# Mutating a helical minibinder against a DUF4911 protein

## The starting design

The target is a DUF4911 domain-containing protein from Fervidobacterium, and the starting design is a 91-residue minibinder.

Target sequence: MKKMDEINDILEYDILVRINKEDVHILNYLLEAEDNTMNIRSFEGEFLKVIATKDTVIDAIKLLESARAIVNLEIVKLNPNNGSAD

Starting binder sequence: PSEKFLEKLLEKAKNNPEAQRNVTRALMRRSFRLGLTPKEFGERYASVFKKFGIEYELISENAFRVYFKSGYYIDAKITGNRLNDELRKRQ

Structure prediction before any mutation:
């Protein structure tokens, strides 16, 4: 369990990605280019939800943007969170 | 990943140096987790890399390099149970 300080530091980001189901395995492969950059949390409809930390989110976005050369995807939303729901 | 899977991805990435690097790094890390040595990695994938102007160089049993047409290369070294790599530019 991550410890919460009263300062409410932002620890993680939820990244919502629109992507076709048949392309998710390619993205999953490409995520291995960086260790611990982001984790896939769920996939519903056309939307993949991934999570990154404050220390990795910039690299995660760069990796996702670079992956657009290979798969049709779009970063739809980027939401900070306090990390309590991991 | 199969040689054909790699070829498909490199074809899609052929005009995007960052994408080529990321495809390559993903392959390196996946292969390392599966227990491939630098030598075995080269034996499996160097011919596919060469089709796209990407050159593989075995340095030692625990070190290798992958050179891209952009003039950059990945300098990779295994230390203990970790694969470390850095992107470098040819002088």
């Amino acid at each position: 369990m991550k410890k919460m300080d009263e300062i409410n530091d932002i620890l993680e980001y939820d990244i919502l990605v629109r992507i076709n189901k048949e392309d998710v395995h390619i993205l999953n492969y490409l995520l291995e280019a960086e260790d611990n950059t982001m984790n896939i949390r769920s996939f519903e409809g056309e939307f993949l939800k991934v999570i990154a930390t404050k220390d990795t989110v910039i690299d995660a976005i760069k990796l996702l943007e670079s992956a657009r050369a290979i798969v049709n995807l779009e970063i739809v939303k980027l939401n900070p969170n306090n990390g309590s729901a991991d | 990943p199969s040689e054909k899977f790699l070829e498909k991805l490199l074809e899609k990435a052929k005009n995007n140096p960052e994408a080529q690097r990321n495809v390559t790094r993903a392959l390196m890390r996946r292969s390392f987790r599966l227990g491939l040595t630098p030598k075995e990695f080269g034996e499996r994938y160097a011919s596919v890399f060469k089709k796209f102007g990407i050159e593989y160089e075995l340095i030692s049993e625990n070190a290798f390099r992958v050179y891209f047409k952009s003039g950059y290369y990945i300098d990779a070294k295994i230390t203990g149970n970790r694969l470390n790599d850095e992107l470098r530019k040819r002088q």

The binder lays its first two helices across a largely helical face of the target. Helix 1 rests against target Ile26, Tyr29 and Ile70. Helix 2 runs from target Ser66 and Ile70 past Tyr29 and Ala33, and its arginines form salt bridges with target Glu32, Glu34 and Asp35.

All structures and outcomes here are computed predictions, not measurements. Mutations are always in the binder, and each round is compared with the running best.

## Round 1: Glu18Ala and Ala26Ser

In helix 2, Glu18 lies against target Ser66, while Ala26 nestles among target Tyr29, Glu32 and Ala33. With both mutated, computed binding goes down. Ala18 has no lasting contact, and Ser26 hydrogen-bonds to the backbone of target Tyr29, Leu30 and Ala33. The lost contact or the cost of burying a hydroxyl could be responsible, but the pair cannot be separated.

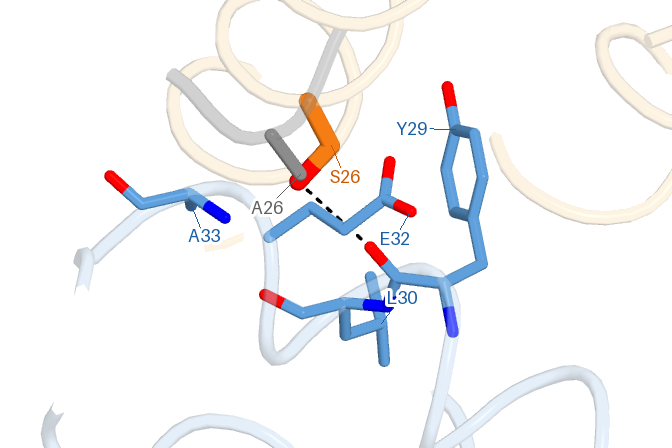
Ala26Ser beside target Tyr29, Leu30, Glu32 and Ala33, with the old side chain gray, the new one orange and target residues blue. The close-ups each come from a single predicted structure, whose polar contacts are dashed; the discussion ignores those that don't recur across predictions.

## Round 2: Phe32Ile

The binder's Phe32, in helix 2, makes no steady contact with the target. The prediction is essentially unchanged, so the mutation is not kept. Isoleucine also stays clear of the interface, which probably explains the indifference.

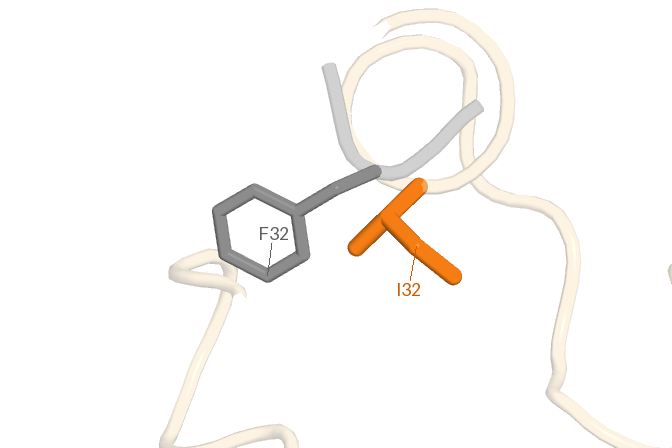
Phe32Ile, with no target residue near enough to draw.

## Round 3: Pro1Ile and Lys12His

Pro1, at the binder's N-terminus, touches target Tyr29, and Lys12 in helix 1 leans on target Ile70. The modelled interface deteriorates sharply. The variant cannot be placed reliably on the target, so its contacts offer no explanation and neither mutation can be singled out.

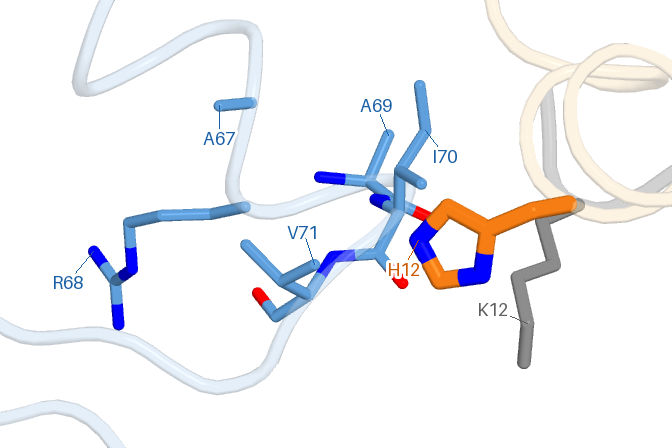
Lys12His, with the variant laid onto the earlier pose, near target Ala67, Arg68, Ala69, Ile70 and Val71.

## Round 4: Asn16Met

Asn16 sits in the loop between the first two helices, against target Ala69. The methionine variant comes out behind in the prediction. Met16 still meets that alanine, but the salt bridge from binder Arg25 to target Glu34 disappears. The longer side chain may nudge helix 2 out of position.

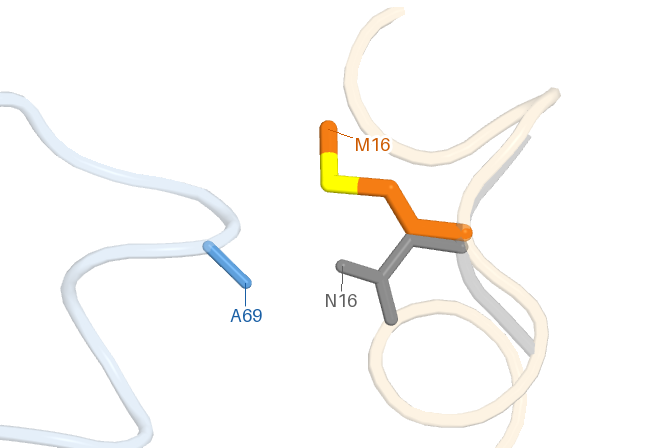
Asn16Met beside target Ala69, with the old binder laid onto the new pose.

## Round 5: Leu27Tyr

Leu27, in helix 2, accepts a backbone hydrogen bond from target Tyr29. The variant is expected to be a much weaker binder. No trustworthy pose emerges, so the reason is uncertain, though a bulky ring might crowd the space that the target's tyrosine occupies.

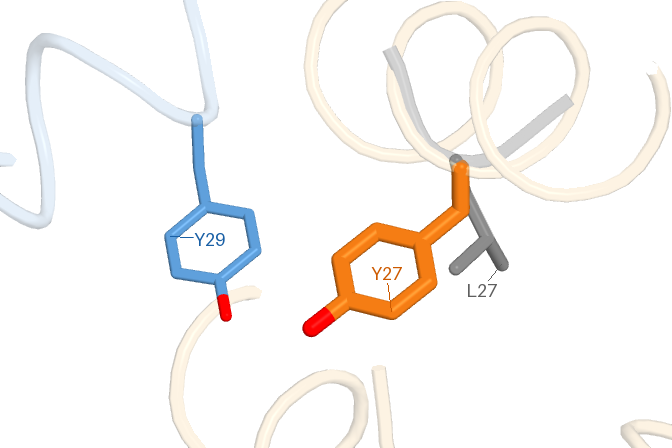
Leu27Tyr beside target Tyr29.

## Round 6: Asn16Ser

The loop residue Asn16, which contacts target Ala69, now becomes serine. Computed binding goes up, and this variant becomes the running best.

Ser16 only grazes that alanine, and the gains appear along helix 2. Binder Arg21 forms a salt bridge with target Glu34, Asn22 reaches target Ala33, and Arg29 hydrogen-bonds to the backbone of target Glu32. Taken with the methionine result, this suggests that a small loop residue lets the helix settle more closely.

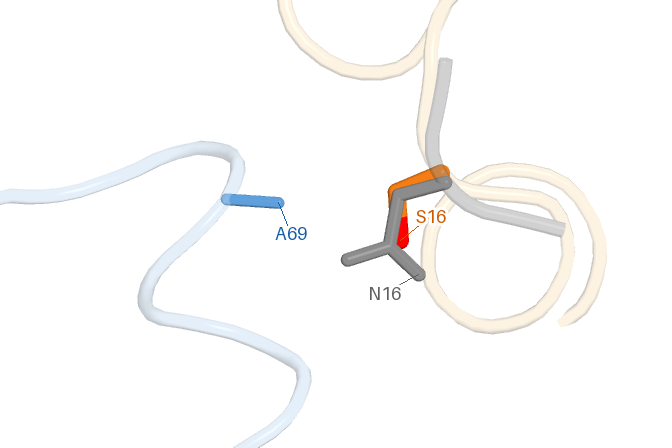
Asn16Ser beside target Ala69.

## Round 7: Arg29Phe

Arg29, in helix 2, forms a salt bridge with target Asp35, hydrogen-bonds to the backbone of target Glu32 and touches target Ala33. The predicted effect of phenylalanine is negative.

The ring lies against target Glu32 and Ala33 but cannot replace the polar bonds. Binder Arg21 also loses its salt bridge, and Asn22 loses touch with target Ala33 and Leu63. With these neighbors, the ring's packing apparently fails to repay the losses.

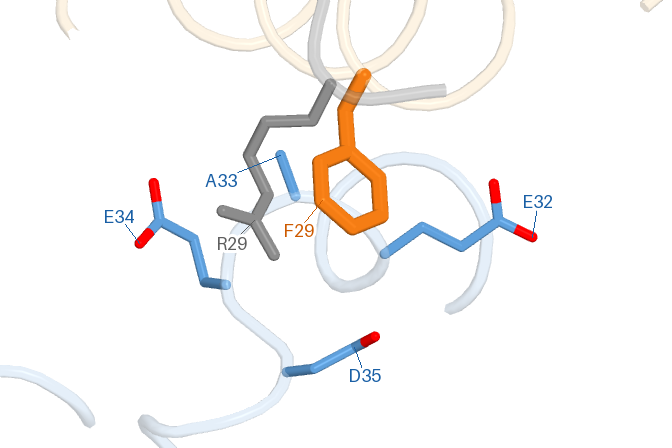
Arg29Phe beside target Glu32, Ala33, Glu34 and Asp35.

## Round 8: Glu18Thr and Ala26Asn

Glu18 still rests on target Ser66, and Ala26 on target Tyr29, Glu32 and Ala33. This pair falls far behind in the prediction, with no dependable binding pose. As in round 1, position 26 may resist a larger, polar residue, but Glu18 changes both times and could equally be the cause.

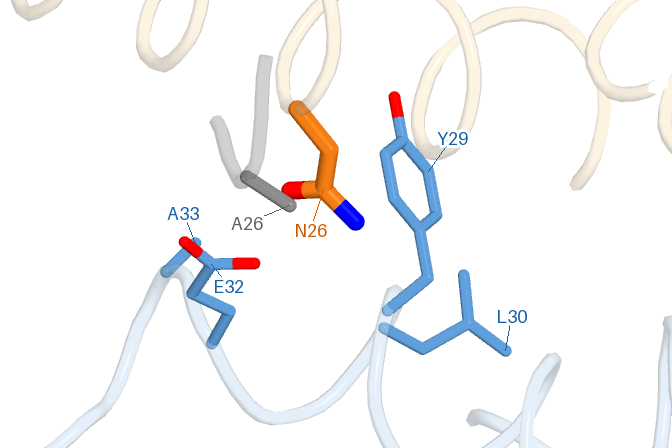
Ala26Asn beside target Tyr29, Leu30, Glu32 and Ala33.

## Round 9: Lys8Val and Leu27Val

Lys8 in helix 1 brushes target Ile26, and the backbone of Leu27 hydrogen-bonds to target Tyr29. Computed binding drops steeply.

Val8 makes no stable contact, and Val27 hardly reaches the tyrosine. Binder Val23 gains target Ile70, but Phe5 loses target His25 and Ile26, and Leu9 also loses target Ile26. Valine is a poor helix former, so either mutation might disturb how the helices sit.

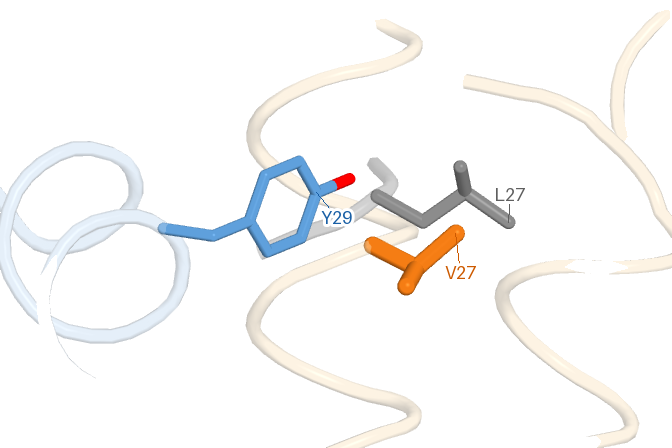
Leu27Val beside target Tyr29.

## Round 10: Lys50Arg

Lys50 lies in helix 3, away from the interface. Predicted binding holds about level, and lysine stays. Arginine keeps the charge and likewise does not engage the target. Binder Asn22 loses its contact with target Leu63, at little apparent cost.

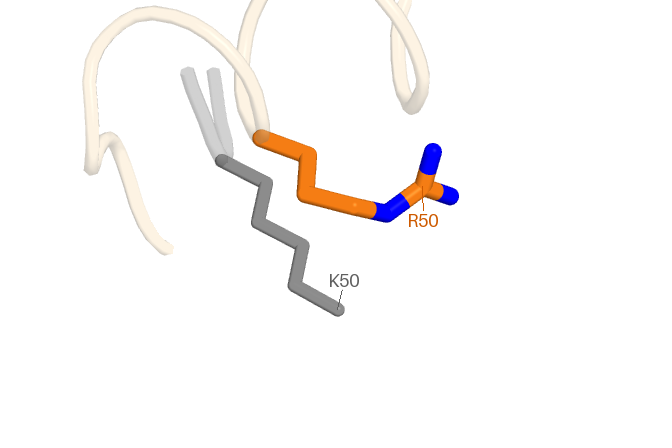
Lys50Arg, with no target residue close enough to show.

## Round 11: Phe5Gln

Phe5, in helix 1, covers target His25, Ile26 and Tyr29. The modelled interface deteriorates with glutamine, which holds none of these contacts. Binder Leu9 also loses target Ile26, while Arg21 and Arg25 each lose a polar link to the target. The aromatic ring probably anchors this end of the helix in a way that a flexible amide cannot.

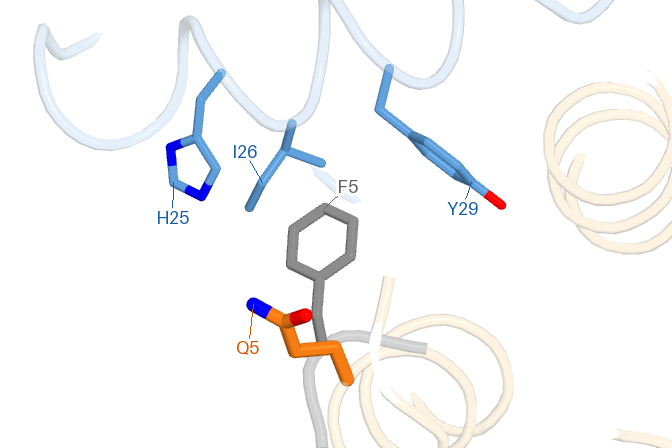
Phe5Gln beside target His25, Ile26 and Tyr29.

## Round 12: Asn22Leu and Glu61Lys

Asn22, in helix 2, hydrogen-bonds to target Ser66 and touches target Ala33 and Leu63. Glu61 is a loop residue with no regular target contact. The double mutant is expected to be a stronger binder and takes over as the running best.

Leu22 gives up the hydrogen bond but fits among target Leu30, Ala33, Leu63, Ser66 and Ala67, a mostly nonpolar hollow. Lys61 remains off the interface. Hydrophobic burial is the likelier explanation, although neither mutation is tested alone and the charge reversal may contribute.

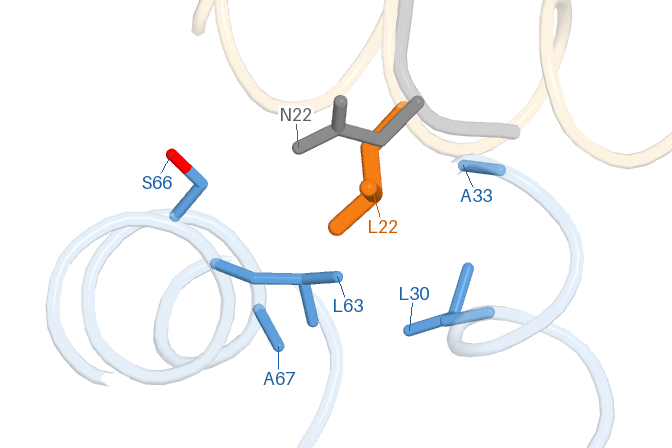
Asn22Leu among target Leu30, Ala33, Leu63, Ser66 and Ala67.

## Round 13: Arg29Phe

In the current design, Arg29 hydrogen-bonds to the backbone of target Glu32 and Glu34, touches target Ala33 and pairs with target Asp35. Phenylalanine comes out ahead in the prediction and is carried forward.

The ring again lies against target Glu32 and Ala33. Binder Leu22 trades target Ala33 for Glu34, and Ala26 gains target Leu30, while Phe5 loses target His25 and Leu9 loses target Ile26.

The same mutation was unfavorable in round 7, and only Leu22 and Lys61 distinguish the two backgrounds. Perhaps leucine holds helix 2 firmly enough that the arginine's polar bonds become dispensable. A mutation's value can depend on the rest of the sequence.

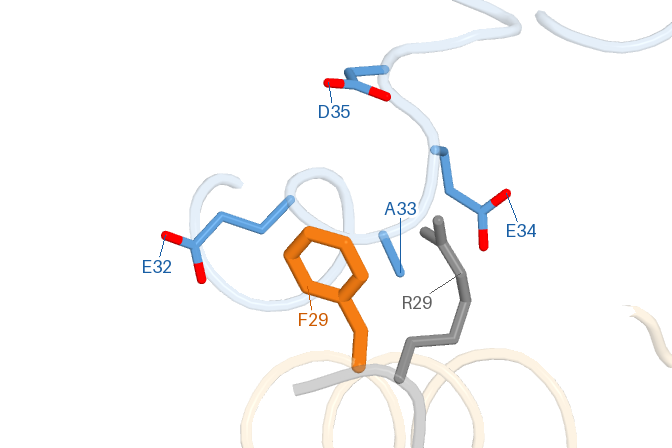
Arg29Phe in the Leu22 background, beside target Glu32, Ala33, Glu34 and Asp35.

## Round 14: Phe29Met

Phe29 rests on target Glu32 and Ala33. Computed binding barely moves, and phenylalanine is retained. Met29 touches only the alanine, and binder Arg33 loses its salt bridge to target Glu32. In this background, nonpolar cover for target Ala33 seems to matter more than aromaticity.

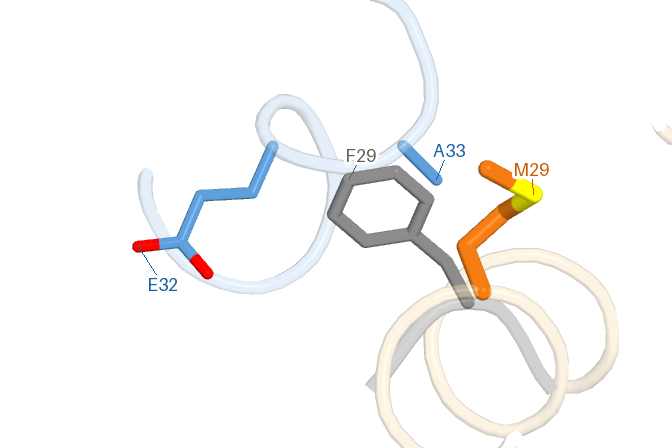
Phe29Met beside target Glu32 and Ala33.

## Round 15: Leu9Trp and Ala19Asn

Leu9 in helix 1 contacts target Tyr29, and Ala19 in helix 2 contacts target Ile70. The predicted effect is strongly negative.

The binder shifts on the target. Trp9 reaches target Asp23, Ile26 and Ile70, while Asn19 keeps target Ile70 and hydrogen-bonds to the backbone of target Ala69. Despite some gains elsewhere, binder Lys12 and Ala13 lose target Ile70, and Leu22 loses target Leu30. One or both larger side chains probably displace the helices, so new contacts come at the expense of the existing fit.

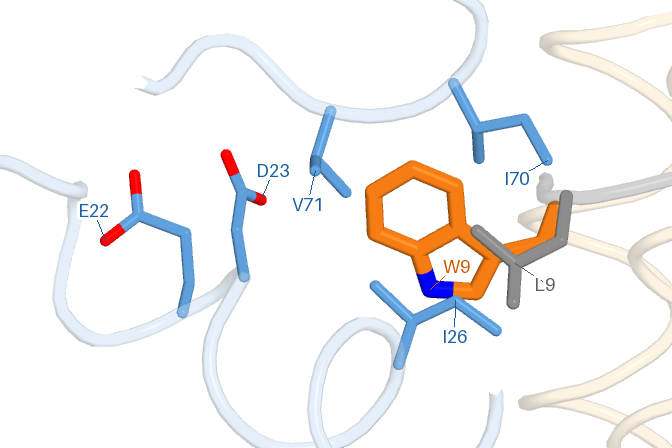
Leu9Trp near target Glu22, Asp23, Ile26, Ile70 and Val71, with the old binder laid onto the new pose.

## Round 16: Arg82Gln

Arg82, in strand 4, just skims target Asn36. The prediction stays much the same, and the mutation is not adopted. Glutamine makes no persistent contact, suggesting that this peripheral touch contributes little.

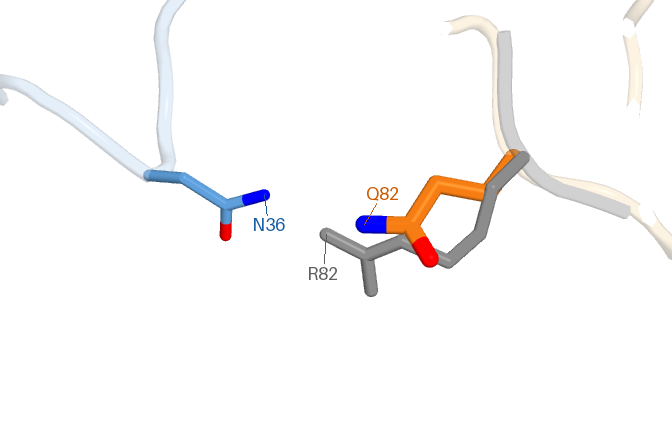
Arg82Gln near target Asn36.

## The final design

The best design is the one from round 13, carrying Asn16Ser, Asn22Leu, Arg29Phe and Glu61Lys. It is predicted to bind far better than the start, and its interface is modelled with confidence.

Final binder sequence: PSEKFLEKLLEKAKNSPEAQRLVTRALMFRSFRLGLTPKEFGERYASVFKKFGIEYELISKNAFRVYFKSGYYIDAKITGNRLNDELRKRQ

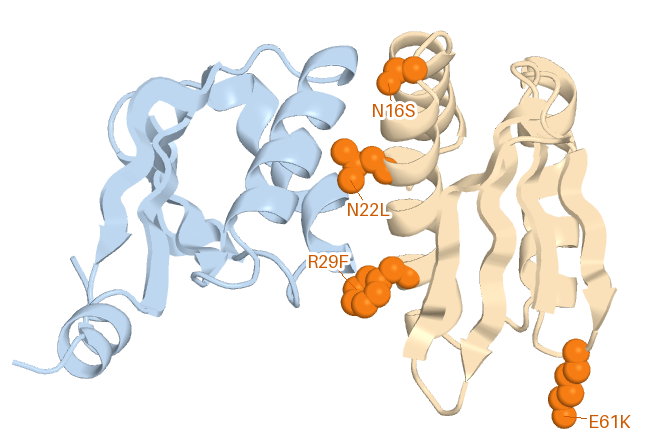
The final complex, with the target pale blue, the binder pale orange and side chains that differ from the start as orange spheres.

## What this target wants from a binder

The predictions favor nonpolar side chains over the target's helical face. Binder Phe5 covers target Ile26 and Tyr29, with Pro1, Leu9 and Ala26 also meeting the tyrosine. Lys12, Ala13, Ala19 and Val23 surround target Ile70. Leucine at binder position 22 reaches target Leu30 and Ala67, and once Leu22 and Lys61 are present, phenylalanine or methionine suits position 29 over target Ala33.

At the edges, the predictions favor a small serine at binder position 16. The best design also keeps positive charge facing the acidic rim, with Arg25 paired to target Glu34, and Arg30 and Arg33 to target Glu32.

They disfavor glutamine at binder position 5, methionine at 16 and tyrosine at 27. Larger residues at 9 and 19, polar residues at 26, valine at 8 and 27, and replacements at 1, 12 and 18 also warrant caution, though that evidence comes only from paired mutations. The substitutions tried at binder positions 32, 50 and 82 make little predicted difference.